How does a nanobody grip a surface that is both greasy and charged? This site on a (2Fe-2S)-binding protein from Pseudomonadota combines cysteine-bearing loops with a helical stretch where methionines and a tyrosine lie among acidic side chains. A binder has to cover the nonpolar parts while leaving the carboxylates with water or a polar partner.

The target sequence: MLEGASGGGVKRLIFLSDDGEIAIDADESVSVMQAAKAHGVPGIDADCGGSMVCGTCHVYVLDDLRGTLPAPSDMEREMLEYVPDPHPEARLSCQLRVSDCADGMRFEVPHAQR

The starting nanobody: QVQLVESGGGMVQPGGSLRLSCAASGFTSIVPYSSWVRRAPGKGPEWVSTIFIRTGSTYYADSVKGRFTISRDNAKNTLYLQMNSLKPEDTALYYCARLARDPSTGRNIVHWGQGTQVTVSS

The predicted pose of the binder on its target:
């Protein structure tokens, strides 16, 4: 069953870095981290492969005006204290589902992941 | 040289218990947290549990809540995972992981052990 197996459509996600802006059409069935890595977005190292032990997938969420993203778990919040540039808008991109993002959602890739 | 060595794995029947240990040596910086991650056959890594050293906070994946308990012994520099009410889906290679500062670069990196096999079957 293709419709049951695919997990749905795509979302446009936009990543901003020192090197410019990258827009991707991300598969709704994966995490933001997985989509970014699959499309070659630089600066998201994801050393632990999304297993929530490294923090090298953090990004800043620039504009969640609709409030579509779930609040970070207590675990995610505590992990985010140990990234190089802690910030209230930081999220672990491995913990964000593309399906939970608004179409066109914008992220800033931090200058340093470690 | 930093080193993490897991032990305590083995074969057990459903409903059984195991206690995993992870002995750490050679770490020269303060470790903010330590974790257990598992890898089932044919699957990618799955986070299991984390303990934060400063706060003592513990966190668990939904699939193991109420059955597994993470703890540590500061004097022995050892991380533990008590696994009760084991199920066949808990079968995996279990790794401990520890964030620590790499003294040569000054950056935090994740260190992994070699893993210890847990097999739950009737």
């Amino acid at each position: 069953m293709l419709e049951g197996a695919s997990g749905g459509g795509v979302k446009r996600l936009i990543f901003l870095s020192d090197d410019g802006e990258i827009a991707i059409d991300a598969d709704e069935s994966v995490s933001v981290m997985q989509a970014a890595k699959a499309h070659g977005v630089p600066g998201i190292d994801a050393d632990c492969g999304g297993s929530m032990v490294c923090g090298t997938c953090h990004v800043y969420v620039l504009d969640d005006l609709r409030g579509t993203l779930p609040a970070p778990s207590d675990m995610e919040r505590e992990m985010l204290e140990y990234v190089p540039d802690p910030h209230p808008e930081a999220r672990l991109s491995c913990q964000l589902r593309v399906s939970d993002c608004a179409d066109g959602m914008r992220f800033e890739v931090p200058h340093a992941q470690r | 040289q930093v080193q993490l060595v897991e032990s305590g794995g083995g074969m057990v029947q459903p409903g059984g218990s195991l206690r995993l240990s992870c002995a750490a040596s050679g770490f020269t910086s303060i470790v903010p947290y330590s974790s257990w991650v598992r890898r089932a056959p044919g699957k990618g890594p799955e986070w299991v549990s984390t303990i934060f050293i400063r706060t003592g906070s513990t966190y668990y994946a939904d699939s193991v809540k109420g059955r597994f308990t993470i703890s540590r012994d500061n004097a022995k520099n050892t991380l533990y995972l008590q696994m009760n009410s084991l199920k066949p889906e808990d079968t995996a290679l279990y790794y401990c992981a520890r964030l620590a500062r790499d003294p040569s670069t000054g950056r935090n990196i994740v260190h992994w052990g070699q893993g210890t096999q847990v097999t739950v079957s009737s």

All structures and outcomes here are computed, not measured. Each variant is built on the reference, the best design so far, and compared with it.

## Positions 32 and 99

What does P32L+L99F do to the starting design? It gives a predicted gain and becomes the reference. In CDR1, Leu32 rests against target Tyr82, as proline did. In CDR3, Phe99 reaches target Cys54, where leucine had no lasting contact, while binder Tyr33 loses its hydrogen bond to the target's Val53 backbone. Better nonpolar coverage may outweigh that bond, but this pair cannot separate the two mutations.

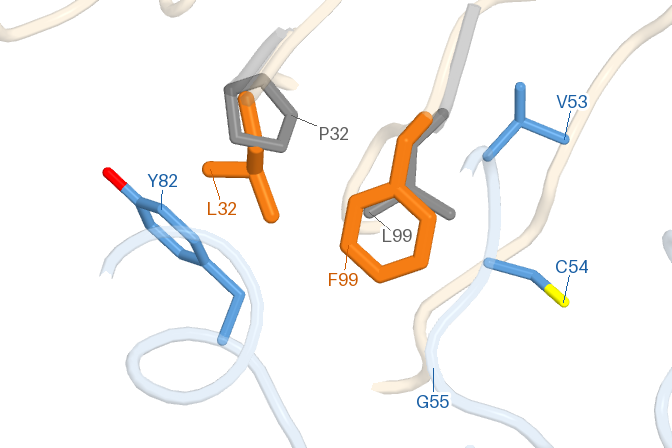
P32L+L99F near target Val53, Cys54 and Tyr82, with old side chains gray, new ones orange and target residues blue. In every panel, a dashed line is a polar contact in that particular model; the discussion ignores those that don't recur across predictions.

## An amide at 57

Does S57N in CDR2 make a difference? The ranking hardly moves, and the reference stays. Asparagine keeps serine's hydrogen bond to target Glu78 and also leans against that residue, while binder Trp112 loses touch with target Cys48.

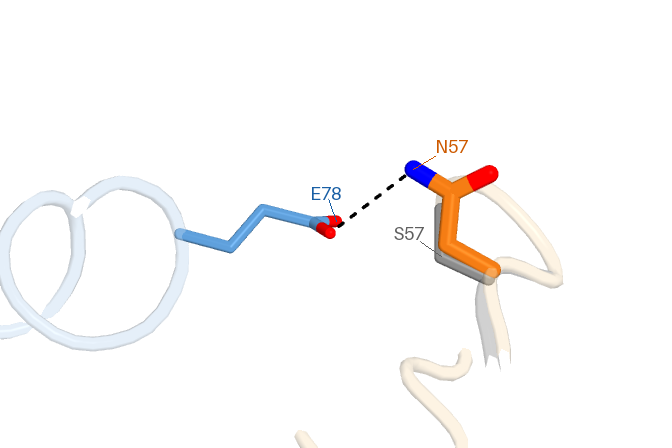
S57N beside target Glu78.

## A charge at 59

How does Y59R fare? It is disfavored by the calculation. Arginine still lies against target Asp74 and Met75, and replaces tyrosine's hydrogen bond to Glu78 with salt bridges to Asp74 and Glu78. Among other shifts, binder Thr55 loses its own bond to Glu78. The new charge pairs may not repay the cost of shedding water and ordering a flexible side chain.

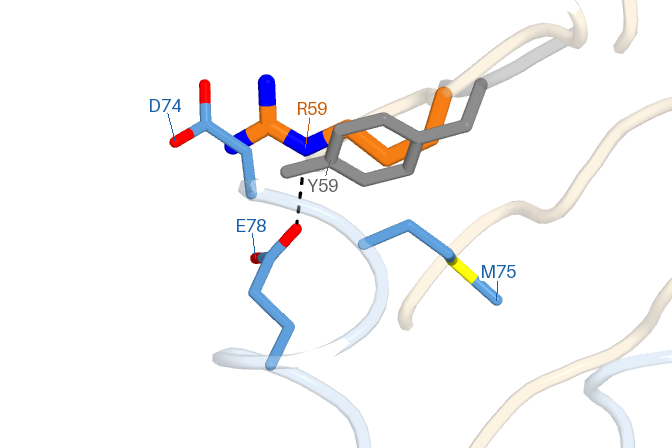
Y59R with target Asp74, Met75 and Glu78.

## A charge at 57

And arginine nearby, with S57R? This variant ties with the reference and is set aside. The hydrogen bond to target Glu78 becomes a salt bridge, but binder Arg54 loses its bridge to target Glu81, so the changes plausibly cancel.

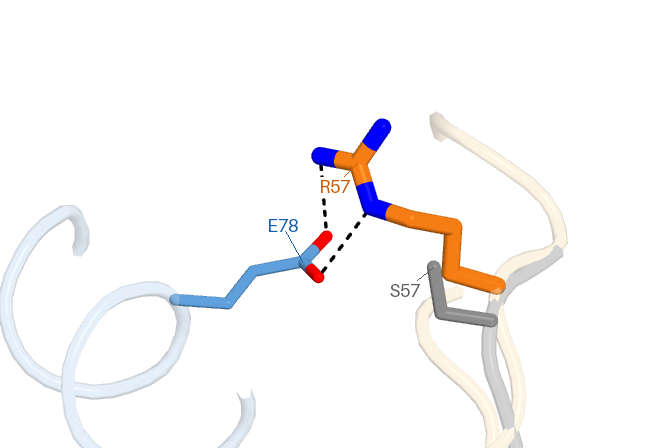
S57R beside target Glu78.

## Positions 54 and 59

What comes of R54M+Y59I? The nanobody is less likely to bind, by the model. Met54 gives up the salt bridge to target Glu81, and Ile59 retains target Met75 but loses Asp74 and Glu78. Binder Thr55 and Ser57 also stop bonding to Glu78. New framework contacts with the target's loops apparently cannot replace this polar network.

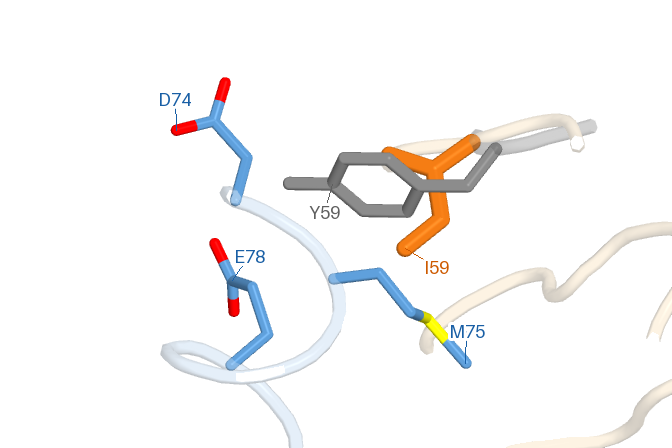
Y59I with target Asp74, Met75 and Glu78.

## Serine at 108

Does N108S in CDR3 matter? The calculation is indifferent, so asparagine stays. Its hydrogen bond to the backbone of target Tyr82 disappears, and serine only grazes target Arg114. That bond seems dispensable here.

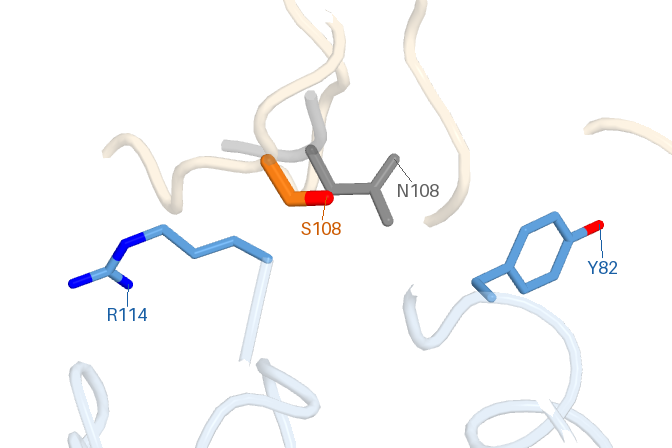
N108S near target Tyr82 and Arg114.

## Positions 32 and 107

Where does L32P+R107G land? It ranks lower. Pro32 still meets target Tyr82, and Gly107 removes a positive charge near target Arg114, which should ease repulsion. Elsewhere, however, the lost contacts include binder Trp47 with target Met52 and binder Phe52 with target Met75. Proline and glycine both alter backbone freedom, so either could shift the fit.

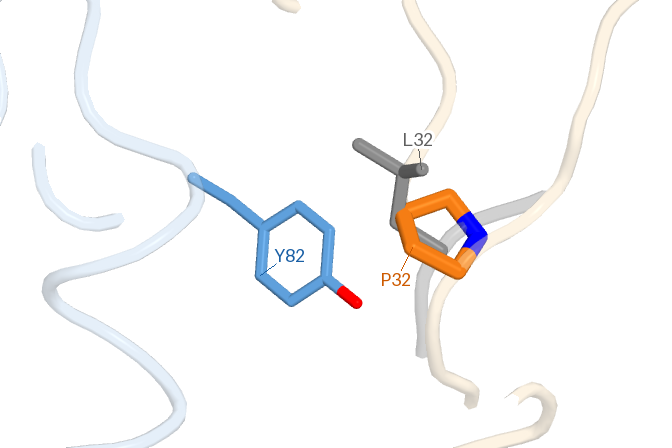
L32P against target Tyr82.

## Aliphatic side chains at 32 and 99

What about L32I+F99L? The result is roughly neutral, and the reference holds. Ile32 keeps the contact with target Tyr82, while Leu99 merely brushes target Val53 and Cys54. This variant differs from the start only at position 32, which suggests that replacing proline accounts for much of the earlier predicted gain.

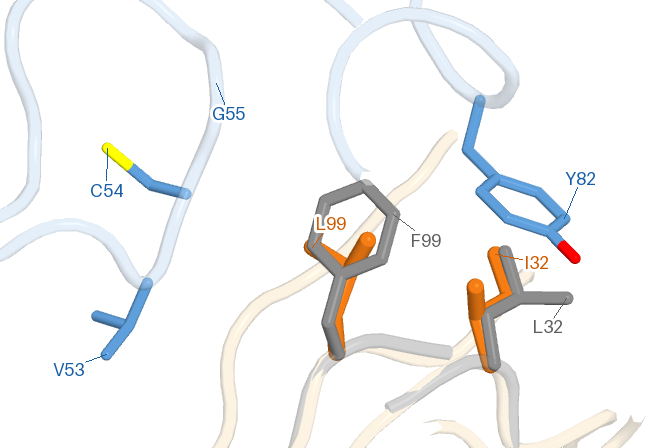
L32I+F99L near target Val53, Cys54 and Tyr82.

## Tryptophan at 108

How does the model treat N108W? It is computed to be unfavorable. Tryptophan lies against target Tyr82 and Arg114 and forfeits asparagine's hydrogen bond. Serine lost the same bond without penalty, so the ring's bulk is the likelier cause.

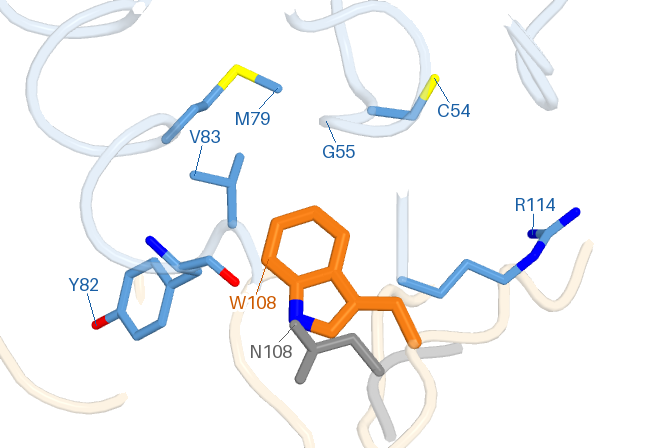
N108W among target Cys54, Met79, Tyr82 and Arg114.

## Serine at 33

What happens with Y33S in CDR1? The variant is more likely to bind, by the model, and takes over as the reference. Tyrosine touched target Val53, Met79 and Tyr82, whereas serine has no consistent partner. But binder Phe99 now reaches target Met79, and framework residues Val37 and Pro45 meet target Val53 and Gly49, respectively. Although binder Ala97 and Val110 lose contact with Val53, removing the ring may let the surfaces settle together better.

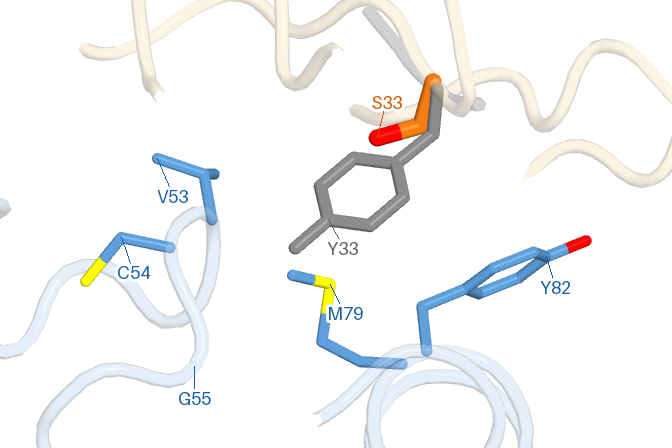
Y33S facing target Val53, Met79 and Tyr82.

## Isoleucine at 35

Does S35I change the picture? Yes, with a predicted loss. Isoleucine touches target Val53 as serine did, but the framework's new contacts through Val37 and Pro45 vanish. A side chain branched so close to the backbone may prop the surfaces apart.

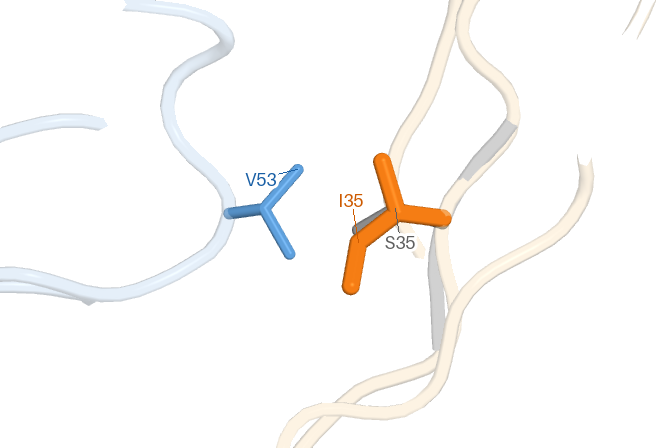
S35I against target Val53.

## Positions 35 and 108

What is the effect of S35R+N108V? It ranks far lower. Ser35 sat against target Val53 and Asn108 bonded to target Tyr82, but the model cannot place this variant reliably, so there are no new contacts to read. Crowding a long, charged arginine against valine is a plausible cause, though the mutations are not tested separately.

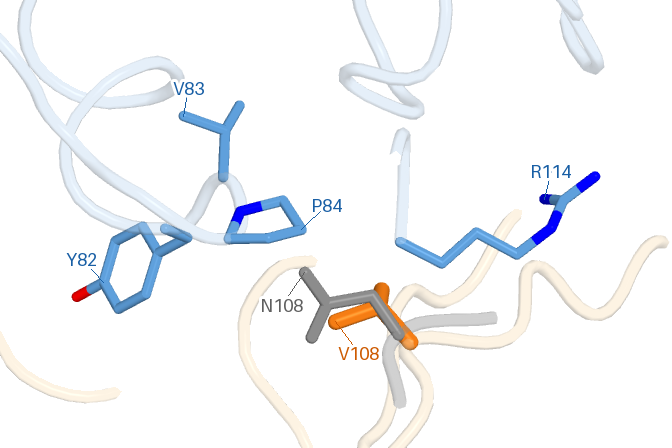
N108V, with the variant laid onto the reference's pose, near target Tyr82, Val83, Pro84 and Arg114.

## Tryptophan at 59

How does the aromatic swap Y59W compare? The calculation disfavors it. Tryptophan preserves the contacts with target Asp74 and Met75 and a hydrogen bond to Glu78, but no longer nestles against that glutamate. Tyrosine's shape seems better matched to this part of the helix.

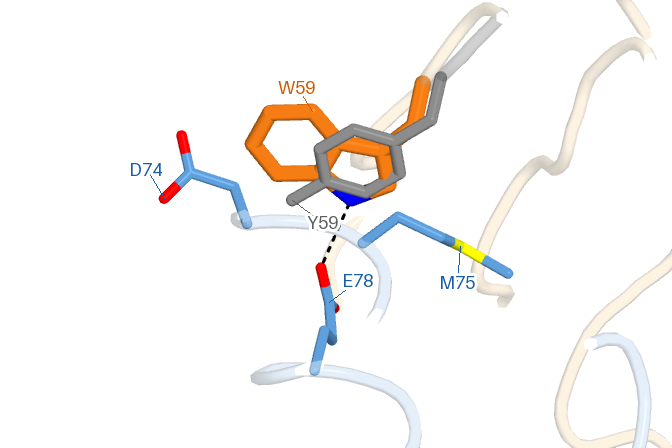
Y59W with target Asp74, Met75 and Glu78.

## An amide at 35

Where does S35N rank? Higher, making it the new reference. Asparagine touches target Val53 just as serine did, and the contacts do not explain the difference. It may fill the space a little better without isoleucine's branching or arginine's length.

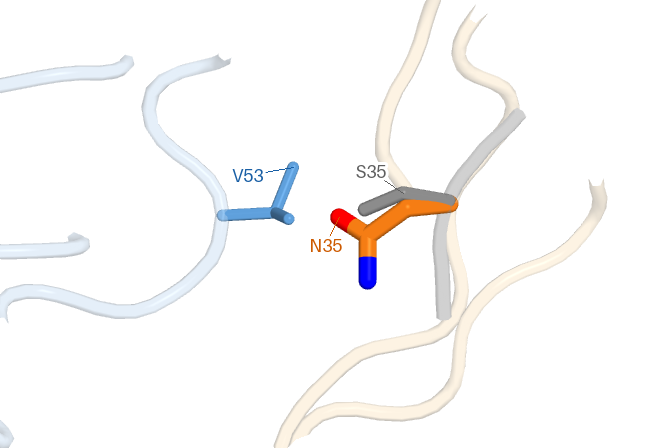
S35N against target Val53.

## Rings at 57 and 107

What does S57F+R107W bring? There is no appreciable predicted change, and neither mutation is kept. Phe57 loses the hydrogen bond to target Glu78 and only skims it. Trp107 maintains contact with target Arg114 without the like charge, while binder Arg101 loses its bond to the target's Tyr82 backbone. Reduced repulsion may offset the missing bonds.

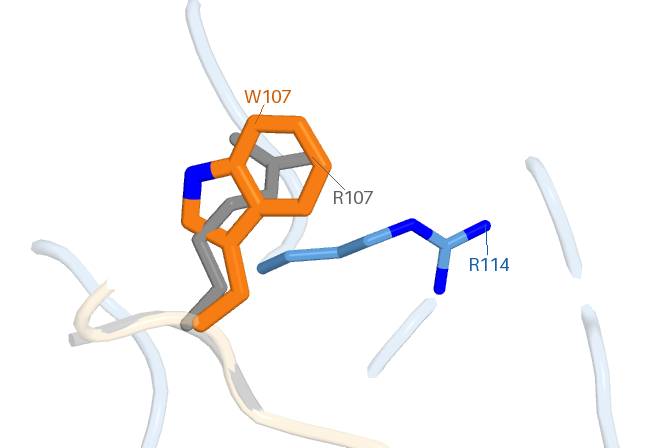
R107W beside target Arg114.

## Isoleucine at 52

And F52I, in CDR2? This is a predicted loss. Phenylalanine spans target Met75, Glu78, Met79 and Tyr82, whereas isoleucine reaches only Glu78. Binder Arg54, Thr55 and Ser57 also lose their polar links to the target's glutamates, suggesting that the ring both covers the helix and positions its own loop.

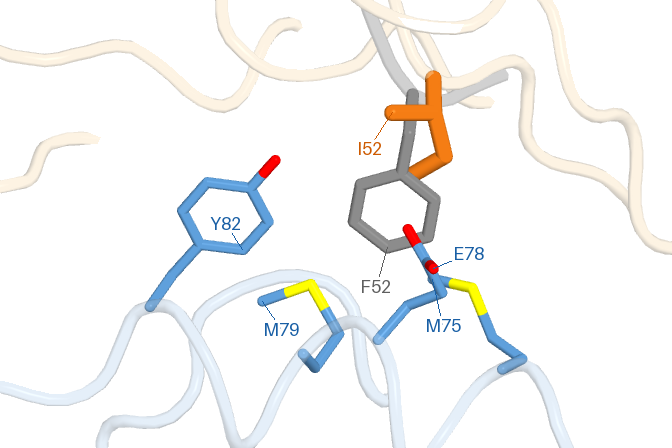
F52I facing target Met75, Glu78, Met79 and Tyr82.

## What this target wants

The best design carries P32L+Y33S+S35N+L99F and ranks far above the start in the calculation.

Its sequence: QVQLVESGGGMVQPGGSLRLSCAASGFTSIVLSSNWVRRAPGKGPEWVSTIFIRTGSTYYADSVKGRFTISRDNAKNTLYLQMNSLKPEDTALYYCARFARDPSTGRNIVHWGQGTQVTVSS

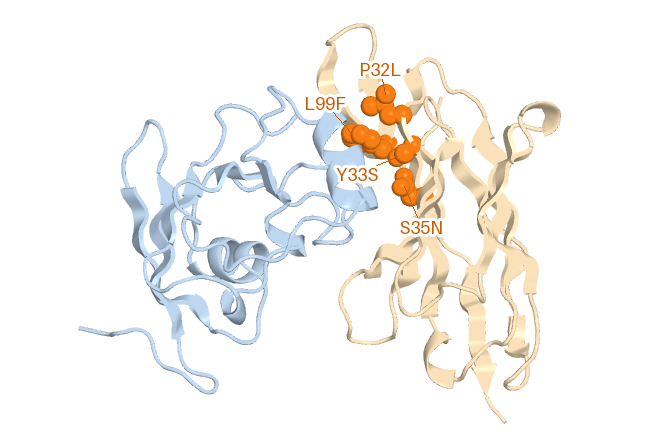
The final complex, with the target pale blue, the binder pale orange and side chains that differ from the start as orange spheres.

Along the target's helical stretch, the predictions favor aromatic rings bordered by polar partners. Binder Phe52 and Tyr59 outrank every replacement tried, with Arg54 pairing with target Glu81, and Thr55 and Ser57 bonding to target Glu78. Position 57 is tolerant, but extra arginine at 57 or 59 brings no predicted benefit. Against target Tyr82, leucine or isoleucine at binder position 32 appears preferable to proline.

At the target's loops, the predictions favor a close approach by binder Val37, Pro45, Trp47 and Trp112, with Phe99 covering target Cys54, Met79 and Tyr82. That fit goes with a small serine at binder position 33 and a compact, polar asparagine at 35. They argue against isoleucine and probably arginine at 35, a large ring at 108, and stripping CDR2 of the groups that pair with the target's acids.